Side-chain changes in a nanobody designed against OB1501

The target is the bacterial putative regulatory protein OB1501: MNLSLINIGFGNVVSANRIISIVSPESAPIKRIITVARDNNKLVDATYGRRTRAVIITDSDHVVLSAVQPETVGQRVISNDEISDE

The starting nanobody, numbered sequentially along its chain, is: EVQLVESGGRLVRTGGSLRLSCAASGDISNIYDMGWFRQAPGKEREVVAEISISDGSTWHADFVKGRFTISRDNAKNTVYLQMNSLKPEDTAVYYCAALLKGRDGDNLDHWGQGTQVTVSS

Predicted structure:
Amino acid sequence: MNLSLINIGFGNVVSANRIISIVSPESAPIKRIITVARDNNKLVDATYGRRTRAVIITDSDHVVLSAVQPETVGQRVISNDEISDE
Amino acid sequence: EVQLVESGGRLVRTGGSLRLSCAASGDISNIYDMGWFRQAPGKEREVVAEISISDGSTWHADFVKGRFTISRDNAKNTVYLQMNSLKPEDTAVYYCAALLKGRDGDNLDHWGQGTQVTVSS
């Protein structure tokens, strides 16, 4: 298994193989996940004050907020895996 | 190409109100979000408010919550910033910006030329 980091904006990175899901913050269930993570000190806010666009749920139950579009984060995971196979 | 034209900036008194407009034209189908940023003399540009083009959801910086409201007129491809309870510290050049689909949120591709807002005490 390759250890890979992907850019989630403002010089921040996340381990690609620790991502469980990449979702939009708009629904009530996702907003509850964010609130729970915050209350449990597992929220990582990497938005730098910008609008949250992607909610990245990790296998440690840390929730990472990013201003990068969810589709872009996902494409970076795919592209990083392709580069690793080279 | 996307073009953004801001309007509505002027001198207002403390406590006054002002509405800024940003008209988008050109190849607007690729716009993901639009927003308002500002830059006061000697300071770095900072985000004020943003709006999603796909679903209309909005976001406002904490320093303007309750005072400023971003909105959109879908039919005119125009985004607005309603500014109430203005303070002298709101004095700045206000810029409209667009984030294109597939771009990083920390690198905006298209900016207007800016509109000056001056709030007198």
């Amino acid at each position: 298994m390759n250890l890979s980091l992907i850019n989630i904006g403002f010089g921040n990175v996340v381990s690609a193989n620790r991502i469980i899901s990449i979702v939009s913050p708009e629904s009530a269930p996702i907003k509850r996940i964010i609130t729970v993570a915050r209350d449990n000190n597992k929220l990582v806010d990497a938005t730098y004050g910008r609008r949250t666009r992607a909610v990245i749920i990790t296998d440690s139950d840390h929730v990472v907020l990013s201003a990068v579009q969810p589709e872009t984060v996902g494409q970076r995971v795919i592209s990083n895996d392709e580069i690793s196979d080279e | 190409e996307v073009q953004l034209v801001e309007s509505g900036g002027r001198l207002v008194r403390t406590g006054g109100s002002l509405r800024l407009s940003c008209a988008a034209s050109g190849d607007i189908s690729n716009i993901y979000d639009m927003g308002w940023f500002r830059q006061a003399p000697g300071k770095e540009r900072e985000v004020v408010a943003e709006i999603s083009i796909s679903d209309g959801s909005t976001w406002h910086a904490d320093f303007v919550k309750g005072r400023f409201t971003i909105s959109r007129d879908n039919a005119k491809n125009t985004v607005y910033l309603q500014m109430n309870s203005l303070k002298p510290e709101d004095t700045a050049v206000y810029y409209c910006a667009a984030l294109l689909k597939g771009r990083d949120g920390d690198n905006l591709d298209h900016w207007g030329q800016g509109t000056q807002v001056t709030v007198s005490s």

All structures and binding outcomes described here come from computation, and none has been measured.

The first candidate makes the change Y32L in CDR1 of the binder. The starting sequence, our working design, has no reliable placement on the target, so we cannot say what its Tyr32 touches. Looking at Y32L, the predicted binding verdict is unfavorable. Leucine stays hydrophobic but gives up the ring and hydroxyl. This candidate cannot be placed reliably either, so no contact explains the result.

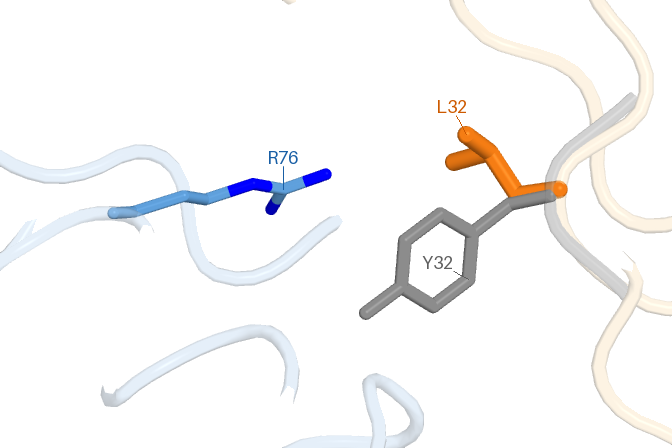
Y32L near target Arg76, with the old binder laid onto the new pose, the old side chain in gray, the new one in orange and the target in blue. Each close-up shows one of several predicted models, with close polar atoms joined by dashes; a bond that most other predictions lack is treated as absent in the text.

In CDR2, S52V replaces the binder's small, polar Ser52, whose partners are likewise unknown. Swapping in valine is expected to leave the nanobody a weaker binder. The pose remains uncertain, so we cannot tell whether the lost hydroxyl or the added branching matters.

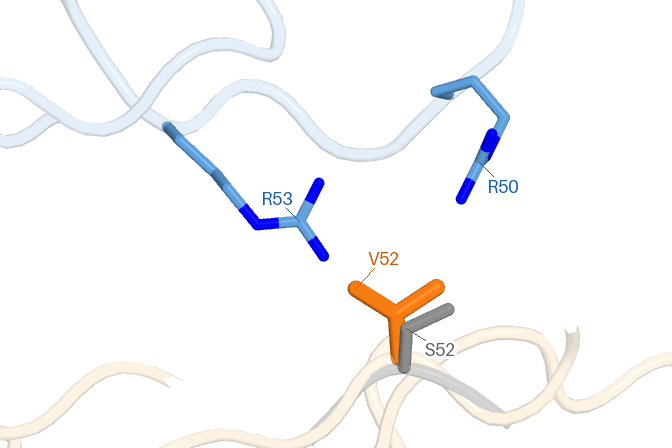
S52V with target Arg50 and Arg53, the old binder laid onto the new pose.

L100Y puts an aromatic ring in place of the binder's Leu100, a CDR3 residue with no assignable contacts. The computed comment on L100Y is that it seems to hurt binding. No dependable complex emerges to suggest why.

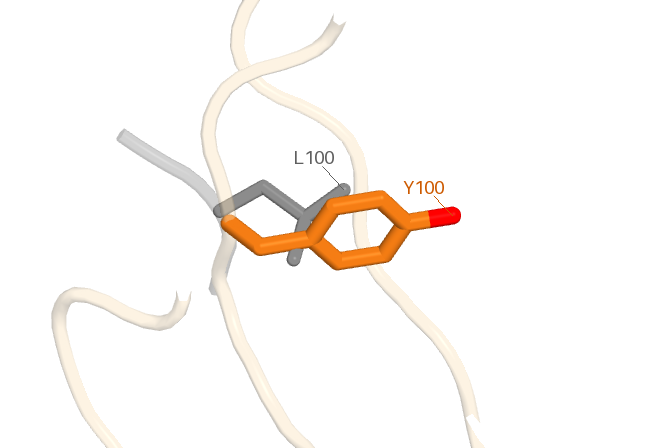
L100Y, the old binder laid onto the new pose, with no target residue close enough to draw.

D106E lengthens the binder's Asp106, also in CDR3 and also without known partners. Relative to the working design, the prediction is that D106E may render the binder less potent. The charge is unchanged, and the uncertain structure offers no explanation.

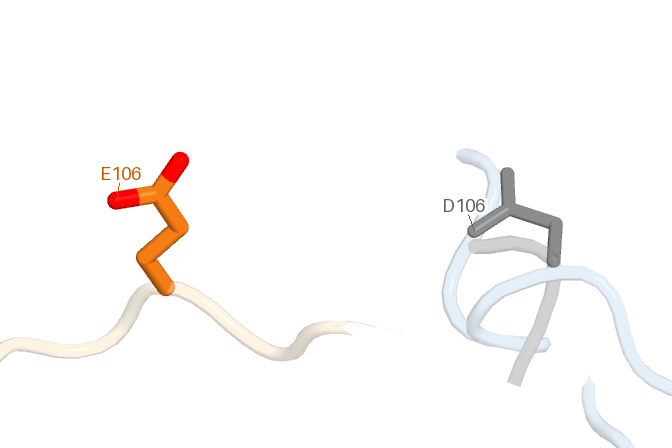
D106E, the old binder laid onto the new pose, with no target residue within drawing range.

D33E makes the same one-carbon extension at the binder's Asp33 in CDR1, whose contacts are undetermined. For D33E, the modelled verdict on binding is unfavorable. Again there is no trustworthy pose from which to read a cause.

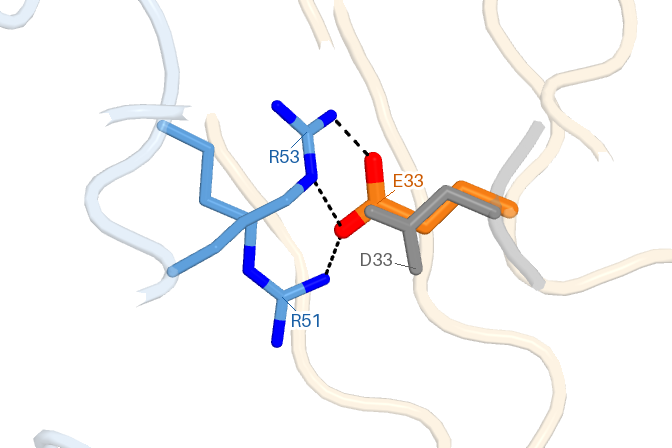
D33E with target Arg51 and Arg53.

D33S instead trades that same unplaced aspartate for a small, neutral side chain. Putting in serine is predicted to leave a weaker binder of the target. Its placement is unresolved too, and lost charge alone cannot account for both results here, since glutamate keeps the charge.

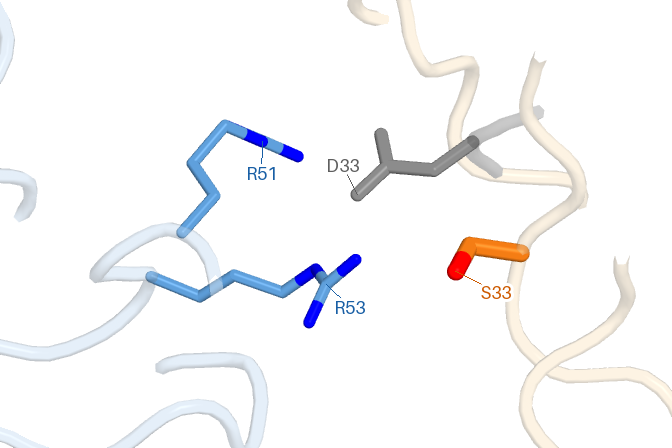
D33S with target Arg51 and Arg53.

D104M exchanges the binder's Asp104 in CDR3, with no partners we can name, for a flexible hydrophobic residue. In the model, D104M seems to hurt binding. The complex is too uncertain to supply a reason.

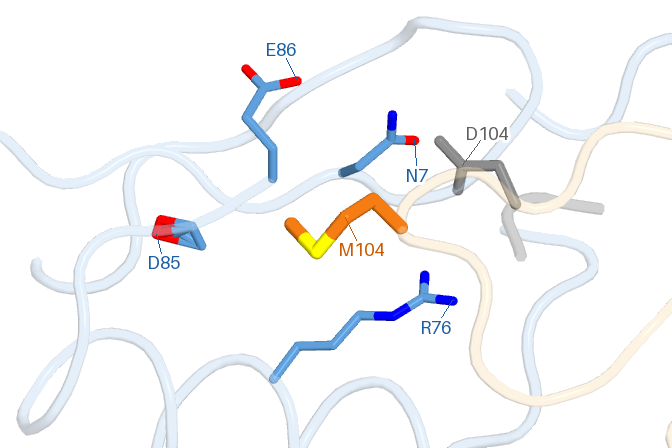
D104M with target Asn7, Arg76, Asp85 and Glu86, the old binder laid onto the new pose.

W59R replaces the binder's Trp59 in CDR2, whose surroundings on the target are undefined. By prediction, W59R may make the binder less potent than the working design. A broad ring gives way to a positive charge, but no firm contacts show the consequences. The starting sequence remains the working design.

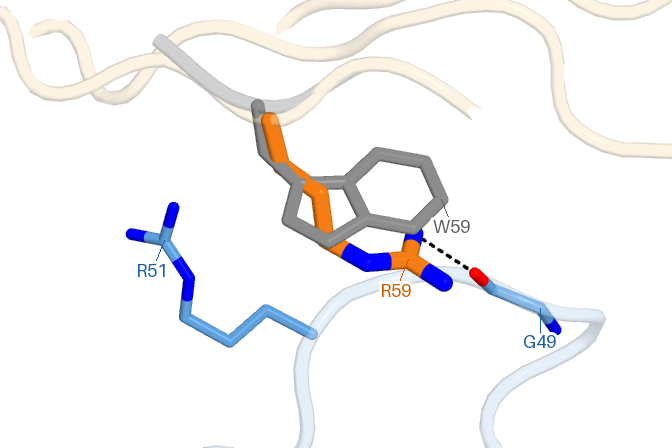
W59R with target Gly49 and Arg51, the old binder laid onto the new pose.

G105P puts proline at the binder's Gly105 in CDR3, which has no established contacts. Looking at G105P, the predicted verdict is strongly favorable. The nanobody now takes a well-defined pose, in which its Pro105 rests against target Phe10, Ala67 and Val68 and hydrogen-bonds through its backbone to target Arg50. Glycine allows a backbone great freedom and proline allows little, so the change probably steadies the loop while giving these hydrophobic target loop residues a compact ring to meet. G105P joins the working design.

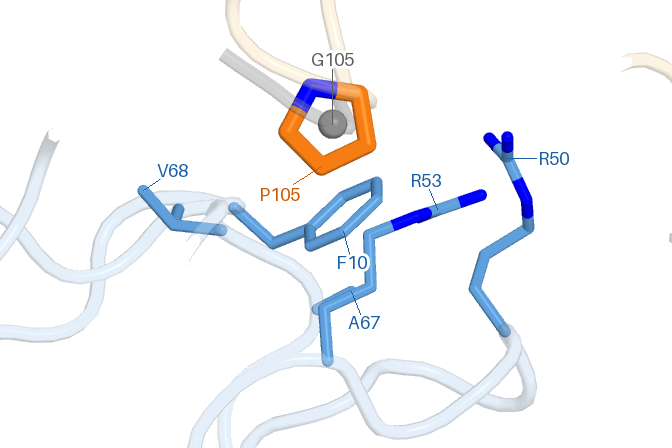
G105P with target Phe10, Arg50, Arg53, Ala67 and Val68.

E50Y alters CDR2, where the binder's Glu50 forms salt bridges with target Arg50 and Arg53, lies against target Arg51 and hydrogen-bonds to that residue's backbone. Swapping in tyrosine is expected to leave a far weaker binder. The pose becomes unreliable. A bulky neutral ring presumably cannot stand in for a carboxylate that pairs with two arginines.

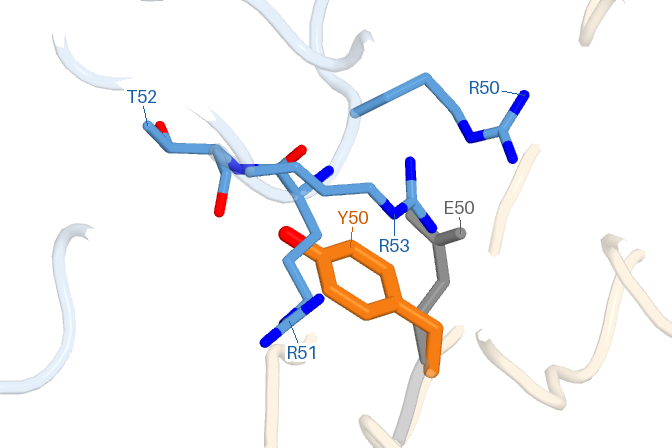
E50Y with target Arg50, Arg51, Thr52 and Arg53, the variant laid onto the earlier design's pose.

K101Q removes the charge of the binder's Lys101, a CDR3 residue that only grazes target Gln69. The computed comment on K101Q is that it seems not to matter much for binding. Glutamine makes the same glancing contact, which suggests that this side chain contributes little. The working design keeps lysine.

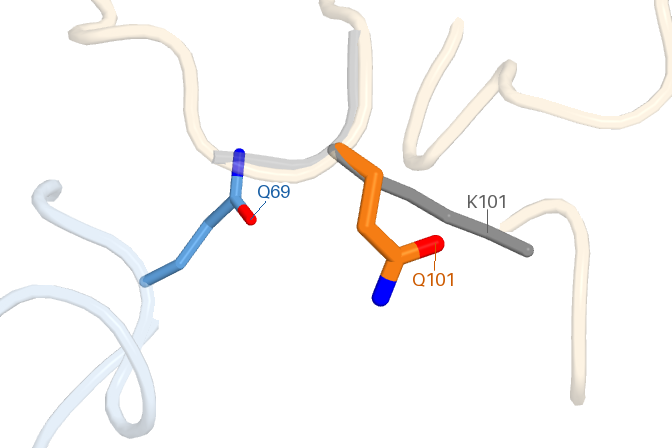
K101Q with target Gln69.

D33G deletes the side chain of the binder's Asp33, which in the working design forms salt bridges with target Arg51 and Arg53. The prediction is that D33G may render the binder far less potent. The candidate has no dependable placement. Losing the charge pairs is the likely cause, and glycine may also loosen CDR1.

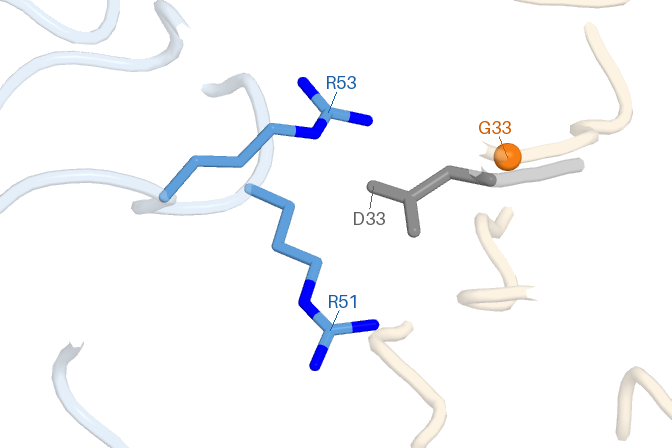
D33G with target Arg51 and Arg53.

P105Y replaces the binder's proline that sits against target Phe10, Ala67 and Val68 and bonds through its backbone to target Arg50. For P105Y, the modelled verdict is strongly unfavorable. Tyrosine touches target Gly9, Phe10 and Val68 and hydrogen-bonds to the Phe10 backbone, but the Ala67 contact and the Arg50 bond disappear. The binder's neighboring Asp106 also loses its hold on target Phe10. The larger, less constrained residue probably rearranges the loop, showing how new contacts can come at a neighbor's expense.

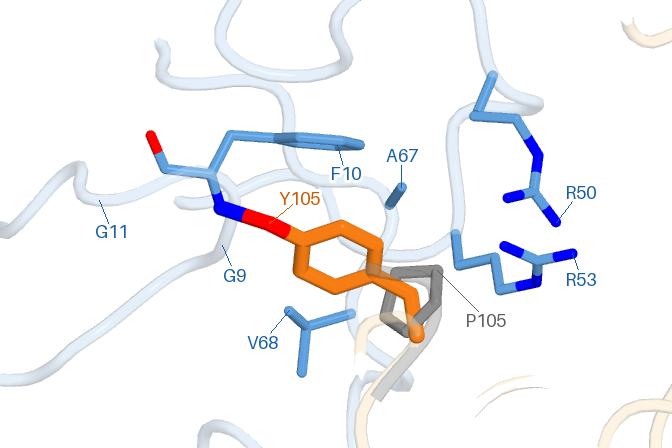
P105Y with target residues including Gly9, Phe10, Arg50, Ala67 and Val68.

Y32S shrinks the binder's Tyr32, which leans on target Arg53 and Gln69. Putting in serine is predicted to leave a much weaker binder. Serine hydrogen-bonds to target Gln69, but the ring's packing is gone, and binder Pro105 no longer rests on target Phe10. A small polar contact apparently cannot replace a broad surface that may also help seat the rest of the interface.

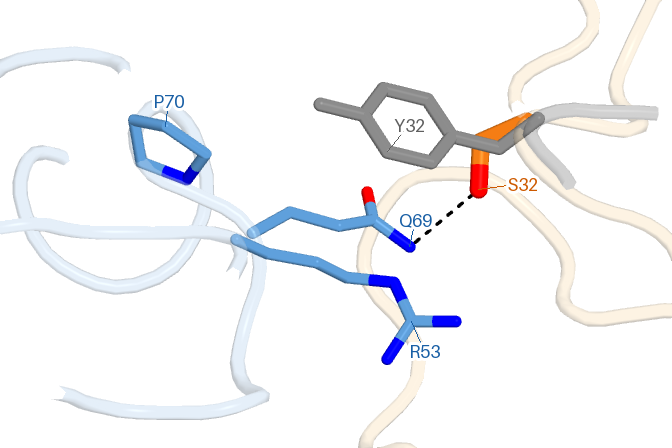
Y32S with target Arg53, Gln69 and Pro70.

D33E returns, now in the working design that carries Pro105, where binder Asp33 pairs with target Arg51 and Arg53. In the model, D33E seems to hurt binding badly. The nanobody can no longer be placed with confidence, although the charge is preserved. Together with the serine and glycine results, this suggests that the position needs both a negative charge and aspartate's short reach.

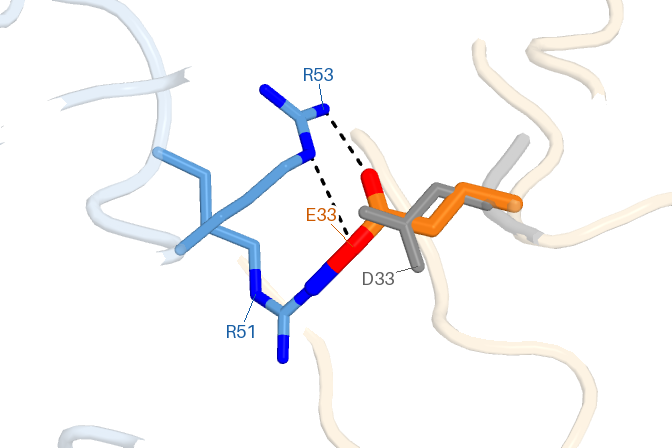
D33E in the Pro105 design, with target Arg51 and Arg53.

R103S shortens the binder's Arg103 in CDR3, whose backbone hydrogen-bonds to target Gln69. By prediction, R103S may leave the binder about as potent as the working design. Serine keeps the same bond, and the side chain probably matters little because the main chain makes the contact. Arginine stays.

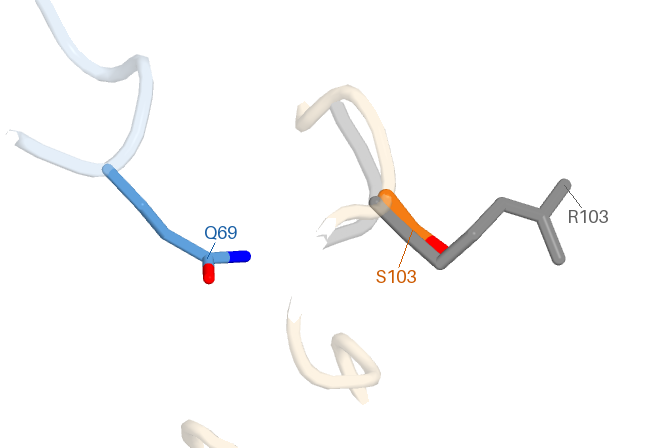
R103S with target Gln69.

D106L puts a hydrophobic residue at the binder's Asp106, which touches target Phe10 and hydrogen-bonds to its backbone. Looking at D106L, the predicted verdict is strongly unfavorable. No reliable pose survives. Leucine might seem a natural partner for phenylalanine, but its side chain cannot accept a hydrogen bond, and that bond probably anchors the loop. The earlier glutamate result, though it lacks a firm structure, hints that length matters too.

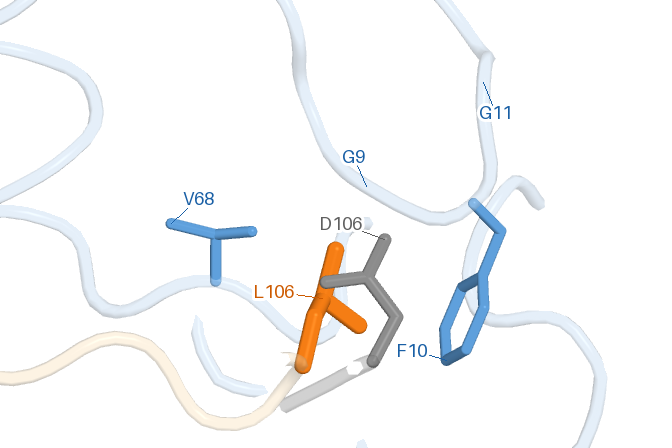
D106L with target Gly9, Phe10, Gly11 and Val68.

S52H enlarges the binder's Ser52, which just brushes target Arg51. Swapping in histidine is expected to leave a stronger binder. Its ring lies against target Arg51, although binder Ser57 loses a hydrogen bond to that arginine. A flat ring can pack well along arginine, and this plausibly outweighs the loss. Valine offered no such ring, though it was tried in a different background. S52H is carried forward alongside G105P.

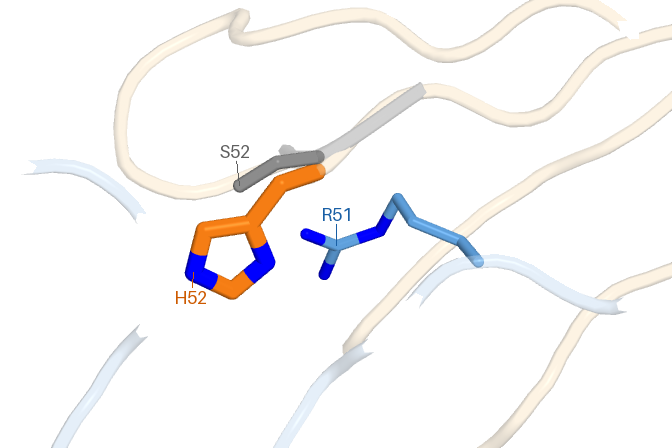
S52H with target Arg51.

W59H puts a smaller ring at the binder's Trp59, which covers target Gly49, Arg50 and Arg51. The computed comment on W59H is that it seems to help binding. Histidine stays against both arginines and hydrogen-bonds to the backbone of target Gly49. Nearby, binder Glu50 now presses on target Arg50, and binder His52 gains a hydrogen bond to target Arg51. The compact polar ring may let CDR2 settle closer, whereas the arginine tried earlier would bring positive charge to a positive patch. W59H is kept.

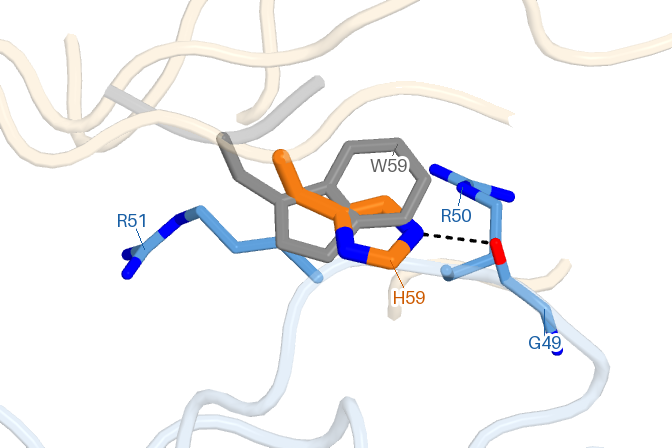
W59H with target Gly49, Arg50 and Arg51.

The best design of the series carries G105P, S52H and W59H, has a confidently modelled interface, and is predicted to bind far better than the start: EVQLVESGGRLVRTGGSLRLSCAASGDISNIYDMGWFRQAPGKEREVVAEIHISDGSTHHADFVKGRFTISRDNAKNTVYLQMNSLKPEDTAVYYCAALLKGRDPDNLDHWGQGTQVTVSS

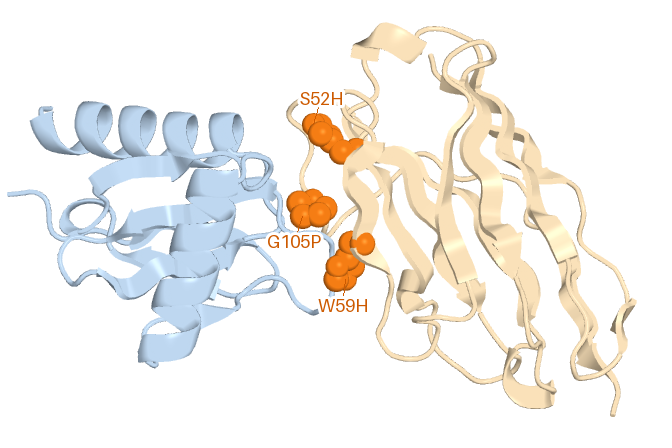
The whole final complex, with the target in pale blue, the binder in pale orange and the side chains that differ from the start as orange spheres.

Against the target's Arg50, Arg51 and Arg53, the predictions favor acids of the proper reach surrounded by rings. Binder Asp33 and Glu50 supply the salt bridges, Tyr32 supplies a broad aromatic face, and histidines at 52 and 59 combine packing with hydrogen bonds. Binder Phe37, Val47 and Leu99 also rest on this arginine cluster, though no candidate tests them.

Against target Phe10, Ala67 and Val68, the predictions favor a compact, rigid proline at binder position 105, followed by Asp106 to bond with the Phe10 backbone. Binder Asp104 pairs with target Arg76, which argues for keeping that acid. Target Gln69 is held by the backbone of binder residues 100, 102 and 103, and the side chains at 101 and 103 tolerate the neutral polar replacements tried.

The predictions advise against removing the acids at binder positions 33, 50, 104 and 106, lengthening the aspartates at 33 and 106, giving up the ring at 32, placing tyrosine at 100 or 105, or facing the target's arginines with valine at 52 or another arginine at 59.